# Antibody Fv substitutions against a putative tail fiber protein

Target, a putative tail fiber protein from unclassified Caudoviricetes: MSVLLKNNARTTLATAISSVDTLIRVRVGHGDMFPTPTKPEEWFPVTIEDESGNIEVCRASLRNGDAISVQRGAEGSQARAFIAGAAVELRLTAGALADLKGMGGAGKLLLNITDAKLEGQ

Starting Fv, numbered sequentially along its heavy (H:) and light (L:) chains: VH: EVQLQQSGPELVKPGASVKISCKASGYTGSYLVINWVKQSHGKNLEWIGLINLYDGVTRYNQKFKGKATLTVDKSSRTAYMELLSLTSEDSAVYYCARLGVFYGEFHVWGAGTTVTVSS VL: DIQMTQTTSSLSASLGDRVTISCRASQDIIFALHWYQQKPDGTVNLLIFYISRLNSGVPSRFSGSGSGTDYSLTISNLEQEDIATYFCQQNYDYPPTFGGGTKLEIK

The predicted pose of the binder on its target:
């Protein structure tokens, strides 16, 4: 797996989703705030949070414009319904950090420092 | 690894209903979605719908609304599909399949349940 | 609905041959293309997901390729156990849809 990160990726759901929907839509024109996976091993974390503080962690495998294809209920979270307007953000999760640490073997992690969230800053 | 065990073949009369099952075992994650697929002899595979075994939330192919009803027994991790008002066109093999965790593939399939509607 | 088309419904080849099965989508489905093998006894197995990724336990003689609307499954060095019907599937948007299948027979 090869996690992609991007600074300031935050928006809201354009349409409500149920616990079984795997294609989420963000506000028109906001999809470009998020990475675009170009290889099957690439992914990025997506966190959905509503005004009541319910949180779900998802893993995005595909983005086409404002439509993001995700695995629901990732990293021990529960898939659930969210209404339109729920926050949608790329947050550095434990799984994303573990993936970055696993890249230390034969390869190098290339980060754009302005696009990455790193601890100690 | 998830394993899906489907109920045995059904021979039913036109106008009746039938309820077939798909029991999931070996699953340890927090997200388990079962898809149902119809295969008629000489025809393509058709997706019927899906059900989340955690909360019972469903989604249906419009073609099968009113024909198929998906339910779950959460304690036994068993998905059910009920087919209503059976006709000869409902004679098919019905598969259940687990939705893959990351890519949306149908990762594991049951062996299929043959439903034969005989008039 | 996104229509998936496999124009070849059956295909006959010899052991050791290289066989290519085509699949076309009615719109761009990005990476969301999967291949399944249905054995003559009705058993269905995932072969390839996300265009080209082999499922665990699938022999390396199977490969997938394609992009946009045009996809293919290639079987090199055909073996007797490869007698089956092969289906492509999109799961980019609801409803998931399947190609009509390509039945592979070995002479």
């Amino acid at each position: 797996m090869s996690v992609l990160l991007k600074n300031n990726a935050r928006t809201t759901l354009a349409t409500a989703i149920s616990s079984v929907d795997t294609l989420i839509r963000v506000r028109v024109g906001h999809g470009d705030m998020f990475p675009t996976p170009t290889k099957p091993e690439e992914w990025f974390p997506v966190t959905i949070e509503d005004e009541s503080g319910n949180i779900e962690v998802c893993r995005a495998s595909l983005r086409n414009g404002d439509a993001i294809s995700v695995q629901r209920g990732a990293e021990g979270s529960q898939a659930r319904a969210f209404i339109a307007g729920a926050a949608v953000e790329l947050r550095l999760t434990a799984g994303a950090l573990a993936d970055l640490k696993g890249m230390g073997g034969a390869g190098k992690l290339l980060l754009n420092i302005t696009d990455a969230k790193l601890e100690g800053q | 690894e998830v394993q899906l065990q489907q109920s045995g073949p059904e021979l039913v009369k036109p106008g009746a209903s039938v309820k077939i099952s798909c029991k999931a075992s070996g699953y340890t994650g927090s997200y388990l979605v079962i898809n149902w697929v119809k295969q008629s002899h000489g025809k393509n595979l058709e997706w019927i719908g899906l059900i989340n075994l955690y909360d019972g939330v469903t989604r249906y192919n419009q073609k099968f609304k009113g024909k198929a009803t998906l339910t779950v027994d959460k304690s036994s991790r068993t998905a059910y599909m009920e087919l209503l008002s059976l006709t000869s066109e409902d004679s098919a093999v019905y598969y259940c399949a687990r939705l893959g965790v990351f890519y949306g593939e149908f990762h594991v399939w049951g062996a299929g349940t043959t439903v034969t509607v005989s008039s | 609905d996104i229509q998936m088309t496999q124009t070849t419904s059956s295909l006959s080849a010899s052991l050791g041959d290289r066989v290519t099965i085509s699949c076309r989508a009615s719109q761009d489905i990005i990476f969301a293309l999967h291949w399944y093998q249905q054995k003559p006894d009705g058993t269905v197995n995932l072969l390839i997901f996300y265009i080209s990724r082999l499922n665990s336990g699938v022999p390396s003689r199977f490969s997938g390729s394609g992009s946009g609307t045009d996809y293919s499954l290639t079987i090199s060095n055909l073996e007797q156990e490869d007698i089956a019907t092969y289906f492509c599937q999109q799961n980019y948007d609801y409803p998931p849809t399947f190609g009509g299948g390509t039945k592979l027979e070995i002479k």

All structures and binding outcomes here were computed, not measured.

## The heavy-chain CDR3 and light-chain CDR1

Step 1 combined H:L99R, H:F102W and L:I30L. H:Leu99 had no stable contact, H:Phe102 lay against Met1, Trp43, Arg59 and Gln71 (target residues carry no prefix), and L:Ile30 touched Leu62. The predicted gain was large, making this the running best. H:Arg99 hydrogen-bonded to the Val20 backbone, while L:Tyr94 lost its bond there. H:Trp102 kept Met1 and Arg59, and L:Leu30 kept Leu62. Arginine's reach may have helped, though no substitution was tested alone.

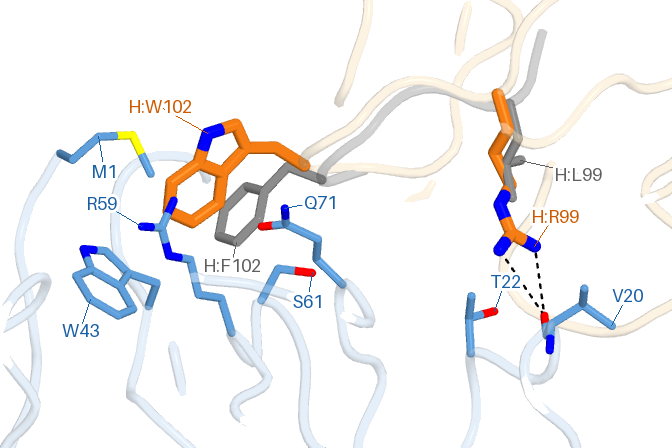
H:F102W and H:L99R near Met1, Val20 and Arg59, with old side chains gray, new ones orange and target residues blue. These views use one predicted model apiece and draw its polar contacts as dashes; some don't hold up in repeat predictions, and the text doesn't count them.

Step 2 tried H:V101K, H:F106M and L:A32G. H:Val101 rested on Gln71, H:Phe106 had no lasting contact, and L:Ala32 grazed Leu62. Predicted binding was sharply reduced. H:Lys101 still met Gln71, H:Met106 stayed clear and L:Gly32 lost Leu62, changes too small to explain the drop.

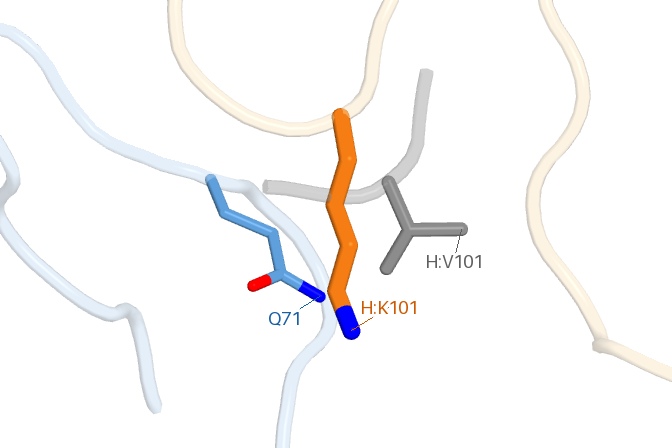
H:V101K beside Gln71.

## Around Ser19, Val20 and Leu62

Step 3 made H:L50M, H:D55N and L:Y50L. H:Leu50 touched Val20, H:Asp55 hydrogen-bonded to Ser19, and L:Tyr50 covered Pro40, Ser61 and Leu62, bonding to Ser61. The variant was far less likely to bind, by the model, and could not be placed reliably. Leucine lacks tyrosine's ring and hydroxyl, one possible cause.

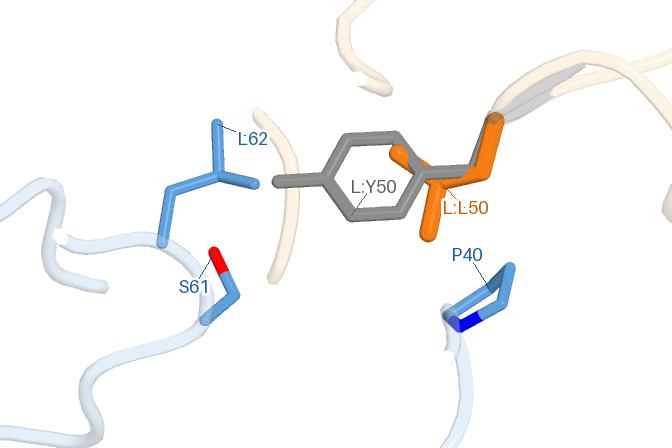
L:Y50L laid onto the earlier pose, near Pro40, Ser61 and Leu62.

Step 4 introduced H:Y31K, H:V57Y and H:W102V. H:Tyr31 bonded to the Ser19 backbone and leaned on Arg72 and Ala79, H:Val57 touched Val20, and H:Trp102 met Met1 and Arg59. A large predicted loss followed, with no dependable pose. Removing aromatic surface or crowding Val20 could have been responsible.

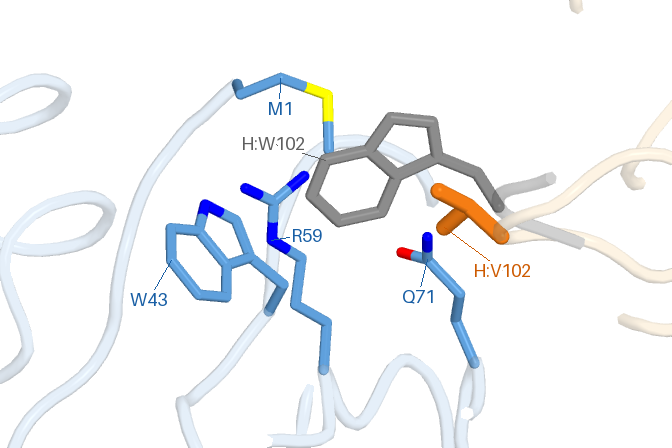
H:W102V laid onto the earlier pose, near Met1, Trp43, Arg59 and Gln71.

In step 5, H:D55Q, H:V101L and L:Y50E replaced the residues facing Ser19, Gln71 and the Pro40–Ser61–Leu62 patch, respectively. The set was predicted to be very harmful, and its placement was uncertain. Glutamate probably suited that largely nonpolar patch poorly, but as in step 3, H:Asp55 changed too.

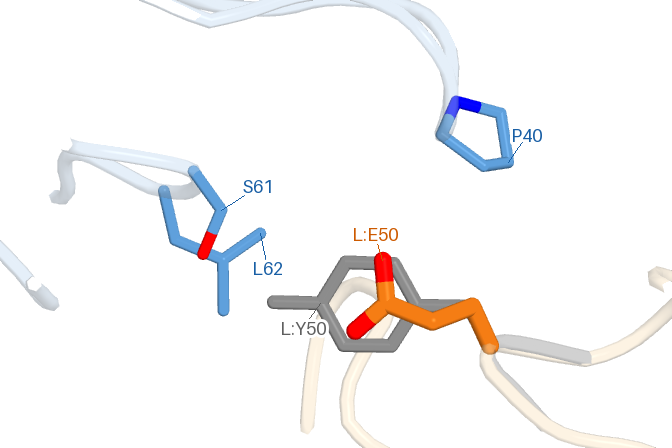
L:Y50E laid onto the earlier pose, near Pro40, Ser61 and Leu62.

## The light-chain CDR1 and CDR3

Step 6 paired H:S30T and H:V33I with L:F31Y. H:Ser30 brushed Gln78, H:Val33 brushed Val20, and L:Phe31 lay along Pro37 to Pro40 and Leu62. The design was predicted to bind much more weakly. H:Thr30 and H:Ile33 stayed marginal, while L:Tyr31 bonded to the Thr38 and Lys39 backbones. L:Tyr94 regained the Val20 backbone, but H:Arg99 lost it, H:Asn52 left Val20 and H:Tyr103 left Ser61. The new bonds may have come at the cost of the heavy chain's fit.

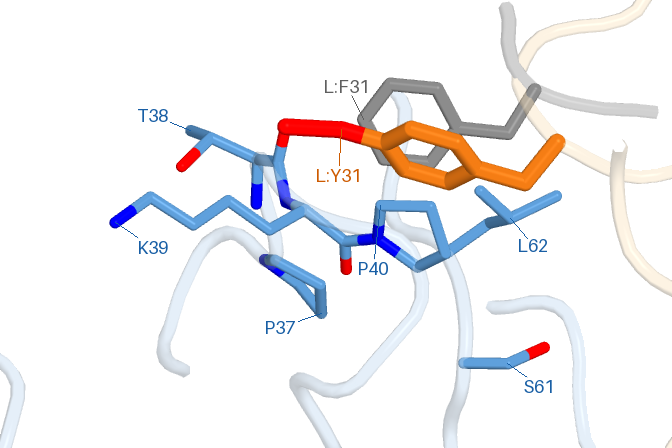
L:F31Y near Thr38, Lys39, Pro40 and Leu62.

Step 7 revisited H:S30T and H:V101K, adding L:Y92L. H:Ser30 skimmed Gln78, H:Val101 touched Gln71, and L:Tyr92 lay on Leu62 and bonded to Asn64. Predicted binding was improved, and this became the running best. H:Thr30 made no stable contact, H:Lys101 kept Gln71, and L:Leu92 lightly touched Leu23, Leu62, Asn64 and Ser69. L:Leu30 reached Asn64 and L:Tyr94 bonded to Thr22, although H:Tyr31 left Arg72. The smaller leucine may have let the light chain settle.

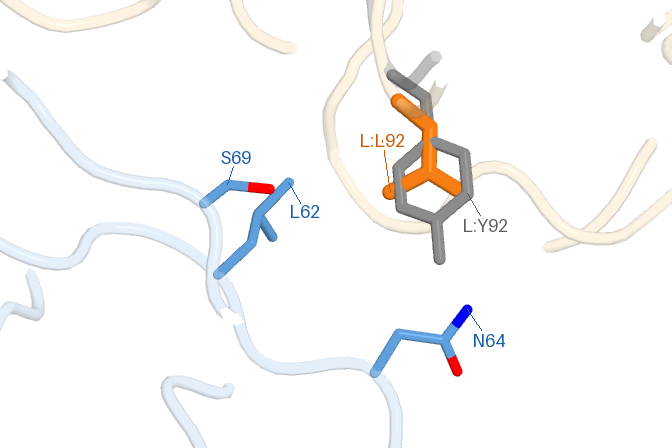
L:Y92L near Leu62, Asn64 and Ser69.

Step 8 tested H:N52D, L:F31I and L:Y94R. H:Asn52 touched Val20, L:Phe31 covered Thr38 to Pro40 and Leu62, and L:Tyr94 bonded to Thr22. The result was a large predicted loss without a trustworthy pose. A charge beside nonpolar Val20 or the missing rings might account for it.

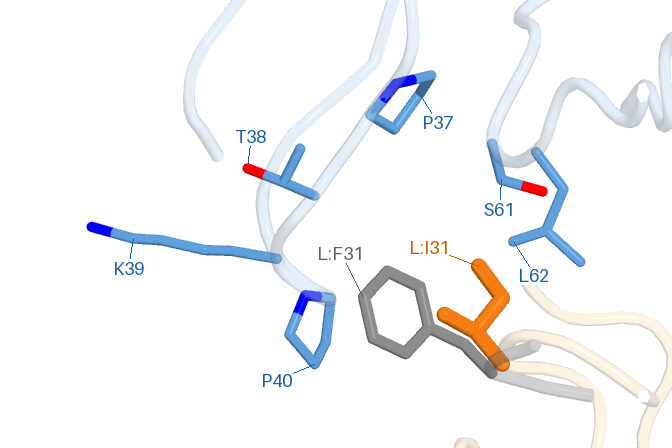
L:F31I laid onto the earlier pose, near Thr38, Lys39, Pro40 and Leu62.

## The heavy-chain CDR3 and its neighbors

Step 9 applied H:Y103G, H:G104P and H:F106M. Of the old residues, only H:Tyr103 held a contact, with Ser61. The variant was predicted to bind more tightly and took over as the running best. None of the new residues steadily touched the target, but the pose shifted. H:Arg99 added Thr22, and H:Trp102 added Trp43 and Ser61. L:Leu30 left Leu62, and L:Phe31 moved from Thr38 and Lys39 toward Leu23 and Asn64. Flexible glycine beside rigid proline probably reshaped the loop. Both heavy-chain substitutions from step 2 had now appeared in predicted gains, casting suspicion on L:A32G.

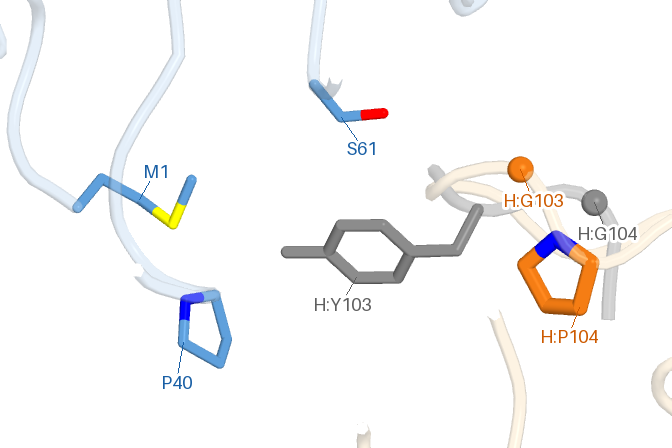
H:Y103G and H:G104P with Met1, Pro40 and Ser61.

Step 10 brought H:G29T, H:R99S and L:F31Q. H:Gly29 had no stable contact, H:Arg99 engaged the Val20 backbone and Thr22, and L:Phe31 spanned Leu23, Leu62, Arg63, Asn64, Ala67 and Ser69. Predicted binding was greatly reduced. H:Thr29 and H:Ser99 made no lasting contact, and L:Gln31 only bonded to Asn64. H:Lys101 also lost Gln71, and H:Trp102 lost Trp43. Serine was probably too short, and glutamine a poor replacement for a broad nonpolar ring.

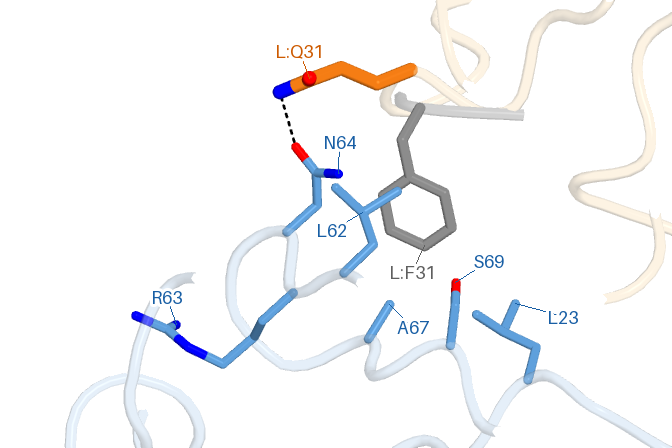
L:F31Q near Leu23, Leu62, Asn64 and Ser69.

Step 11 comprised H:K101G, H:W102F and H:G103Y. H:Lys101 touched Gln71 close to the like-charged Arg59, H:Trp102 covered Met1, Trp43, Arg59 and Ser61, and H:Gly103 had no steady partner. Predicted binding was essentially unchanged, so the running best stood. H:Phe102 held the same patch plus Gln71, which H:Gly101 only grazed, and H:Tyr103 stayed clear. H:Arg99 traded its Val20 bond for bonds to Thr22 and the Val70 backbone. Either ring seemed adequate here, and relief of charge repulsion may have offset the lost lysine packing.

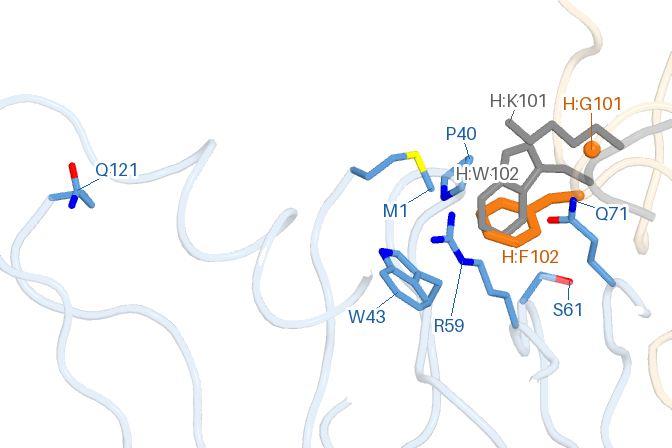
H:W102F and H:K101G near Met1, Trp43, Arg59, Ser61 and Gln71.

## The Leu62 face and the Gln78 edge

Step 12 combined H:G29T, H:D55L and L:F31W. H:Gly29 had no stable contact, H:Asp55 bonded to Ser19, and L:Phe31 filled the patch around Leu62. This was predicted to be strongly harmful. H:Thr29 stayed clear, H:Leu55 merely brushed Ser19 and Ala79, and L:Trp31 kept only Leu62. L:Tyr50 lost its bond to Ser69, and L:Arg53 its bond to the Ser61 backbone. Leucine could not replace aspartate's hydrogen bond, and tryptophan may have been too bulky.

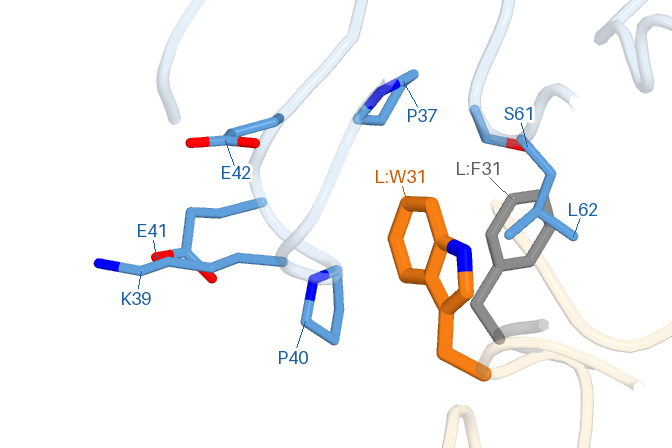
L:F31W near Pro40, Ser61 and Leu62, with the old binder laid onto the new pose.

Step 13 tried H:T30R, L:F31R and L:R53K. H:Thr30 lacked a steady partner, L:Phe31 occupied the Leu62 patch, and L:Arg53 touched Pro40 and Leu62 while bonding to the Ser61 backbone. By the model, the variant was much less likely to bind. H:Arg30 grazed Gln78, L:Arg31 kept only Leu62, and L:Lys53 only Pro40. L:Tyr50 still touched Ser69 but no longer bonded to it. Lost ring packing and hydrogen bonds were the likely causes.

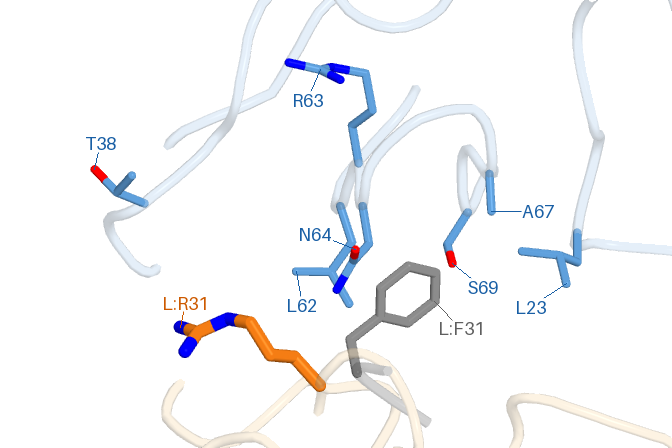
L:F31R near Leu23, Leu62, Arg63 and Asn64.

Step 14 made H:Y54N, H:W102F and L:L30A. H:Tyr54 bonded to Gln78, H:Trp102 covered Met1, Trp43, Arg59 and Ser61, and L:Leu30 rested on Asn64. There was a predicted loss. H:Asn54 no longer held the target, H:Phe102 touched only Arg59 and Gln71, and L:Ala30 barely reached Asn64. Since H:W102F appeared harmless in step 11, the shorter H:Asn54 and L:Ala30 were the likelier causes.

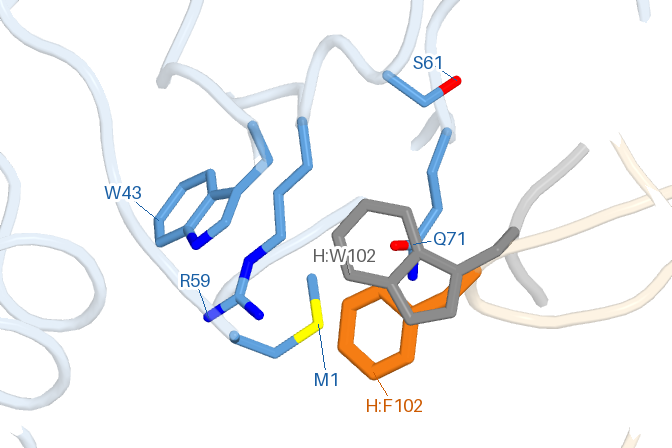
H:W102F near Met1, Trp43, Arg59, Ser61 and Gln71.

## The complex as a whole

The step 9 design was the overall best, carrying the substitutions from steps 1, 7 and 9. It had a confidently modelled interface and a large predicted gain over the start.

Its sequence: VH: EVQLQQSGPELVKPGASVKISCKASGYTGTYLVINWVKQSHGKNLEWIGLINLYDGVTRYNQKFKGKATLTVDKSSRTAYMELLSLTSEDSAVYYCARRGKWGPEMHVWGAGTTVTVSS VL: DIQMTQTTSSLSASLGDRVTISCRASQDILFALHWYQQKPDGTVNLLIFYISRLNSGVPSRFSGSGSGTDYSLTISNLEQEDIATYFCQQNLDYPPTFGGGTKLEIK

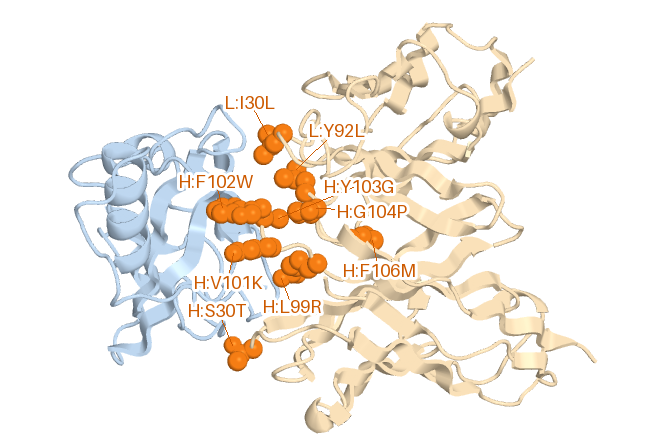
The final complex, with the target pale blue, the binder pale orange and side chains that differ from the start as orange spheres.

Because substitutions always came in groups, the preference at each position is an inference. Along the target's Ser19–Thr22 loop, the predictions favored a long hydrogen-bond donor at H:Arg99, a short acceptor at H:Asp55, and compact packing on Val20 from H:Leu50, H:Asn52 and H:Val57. H:Tyr31 and H:Tyr54 supplied hydrogen bonds to Ser19 and Gln78. Salt bridges joined H:Arg59 to Asp21 and L:Asp93 to Arg25, though neither was varied.

The Met1–Trp43–Arg59 patch favored an aromatic ring at H:102, supported by the loop containing H:Pro104. The Leu62 face favored L:Phe31, L:Tyr50 and L:Arg53, with leucines at L:30 and L:92. The predictions argued against replacing L:Phe31, even with another aromatic, against altering H:Asp55 or L:Tyr50, and against shortening H:Arg99 or giving up broad packing for an extra hydrogen bond.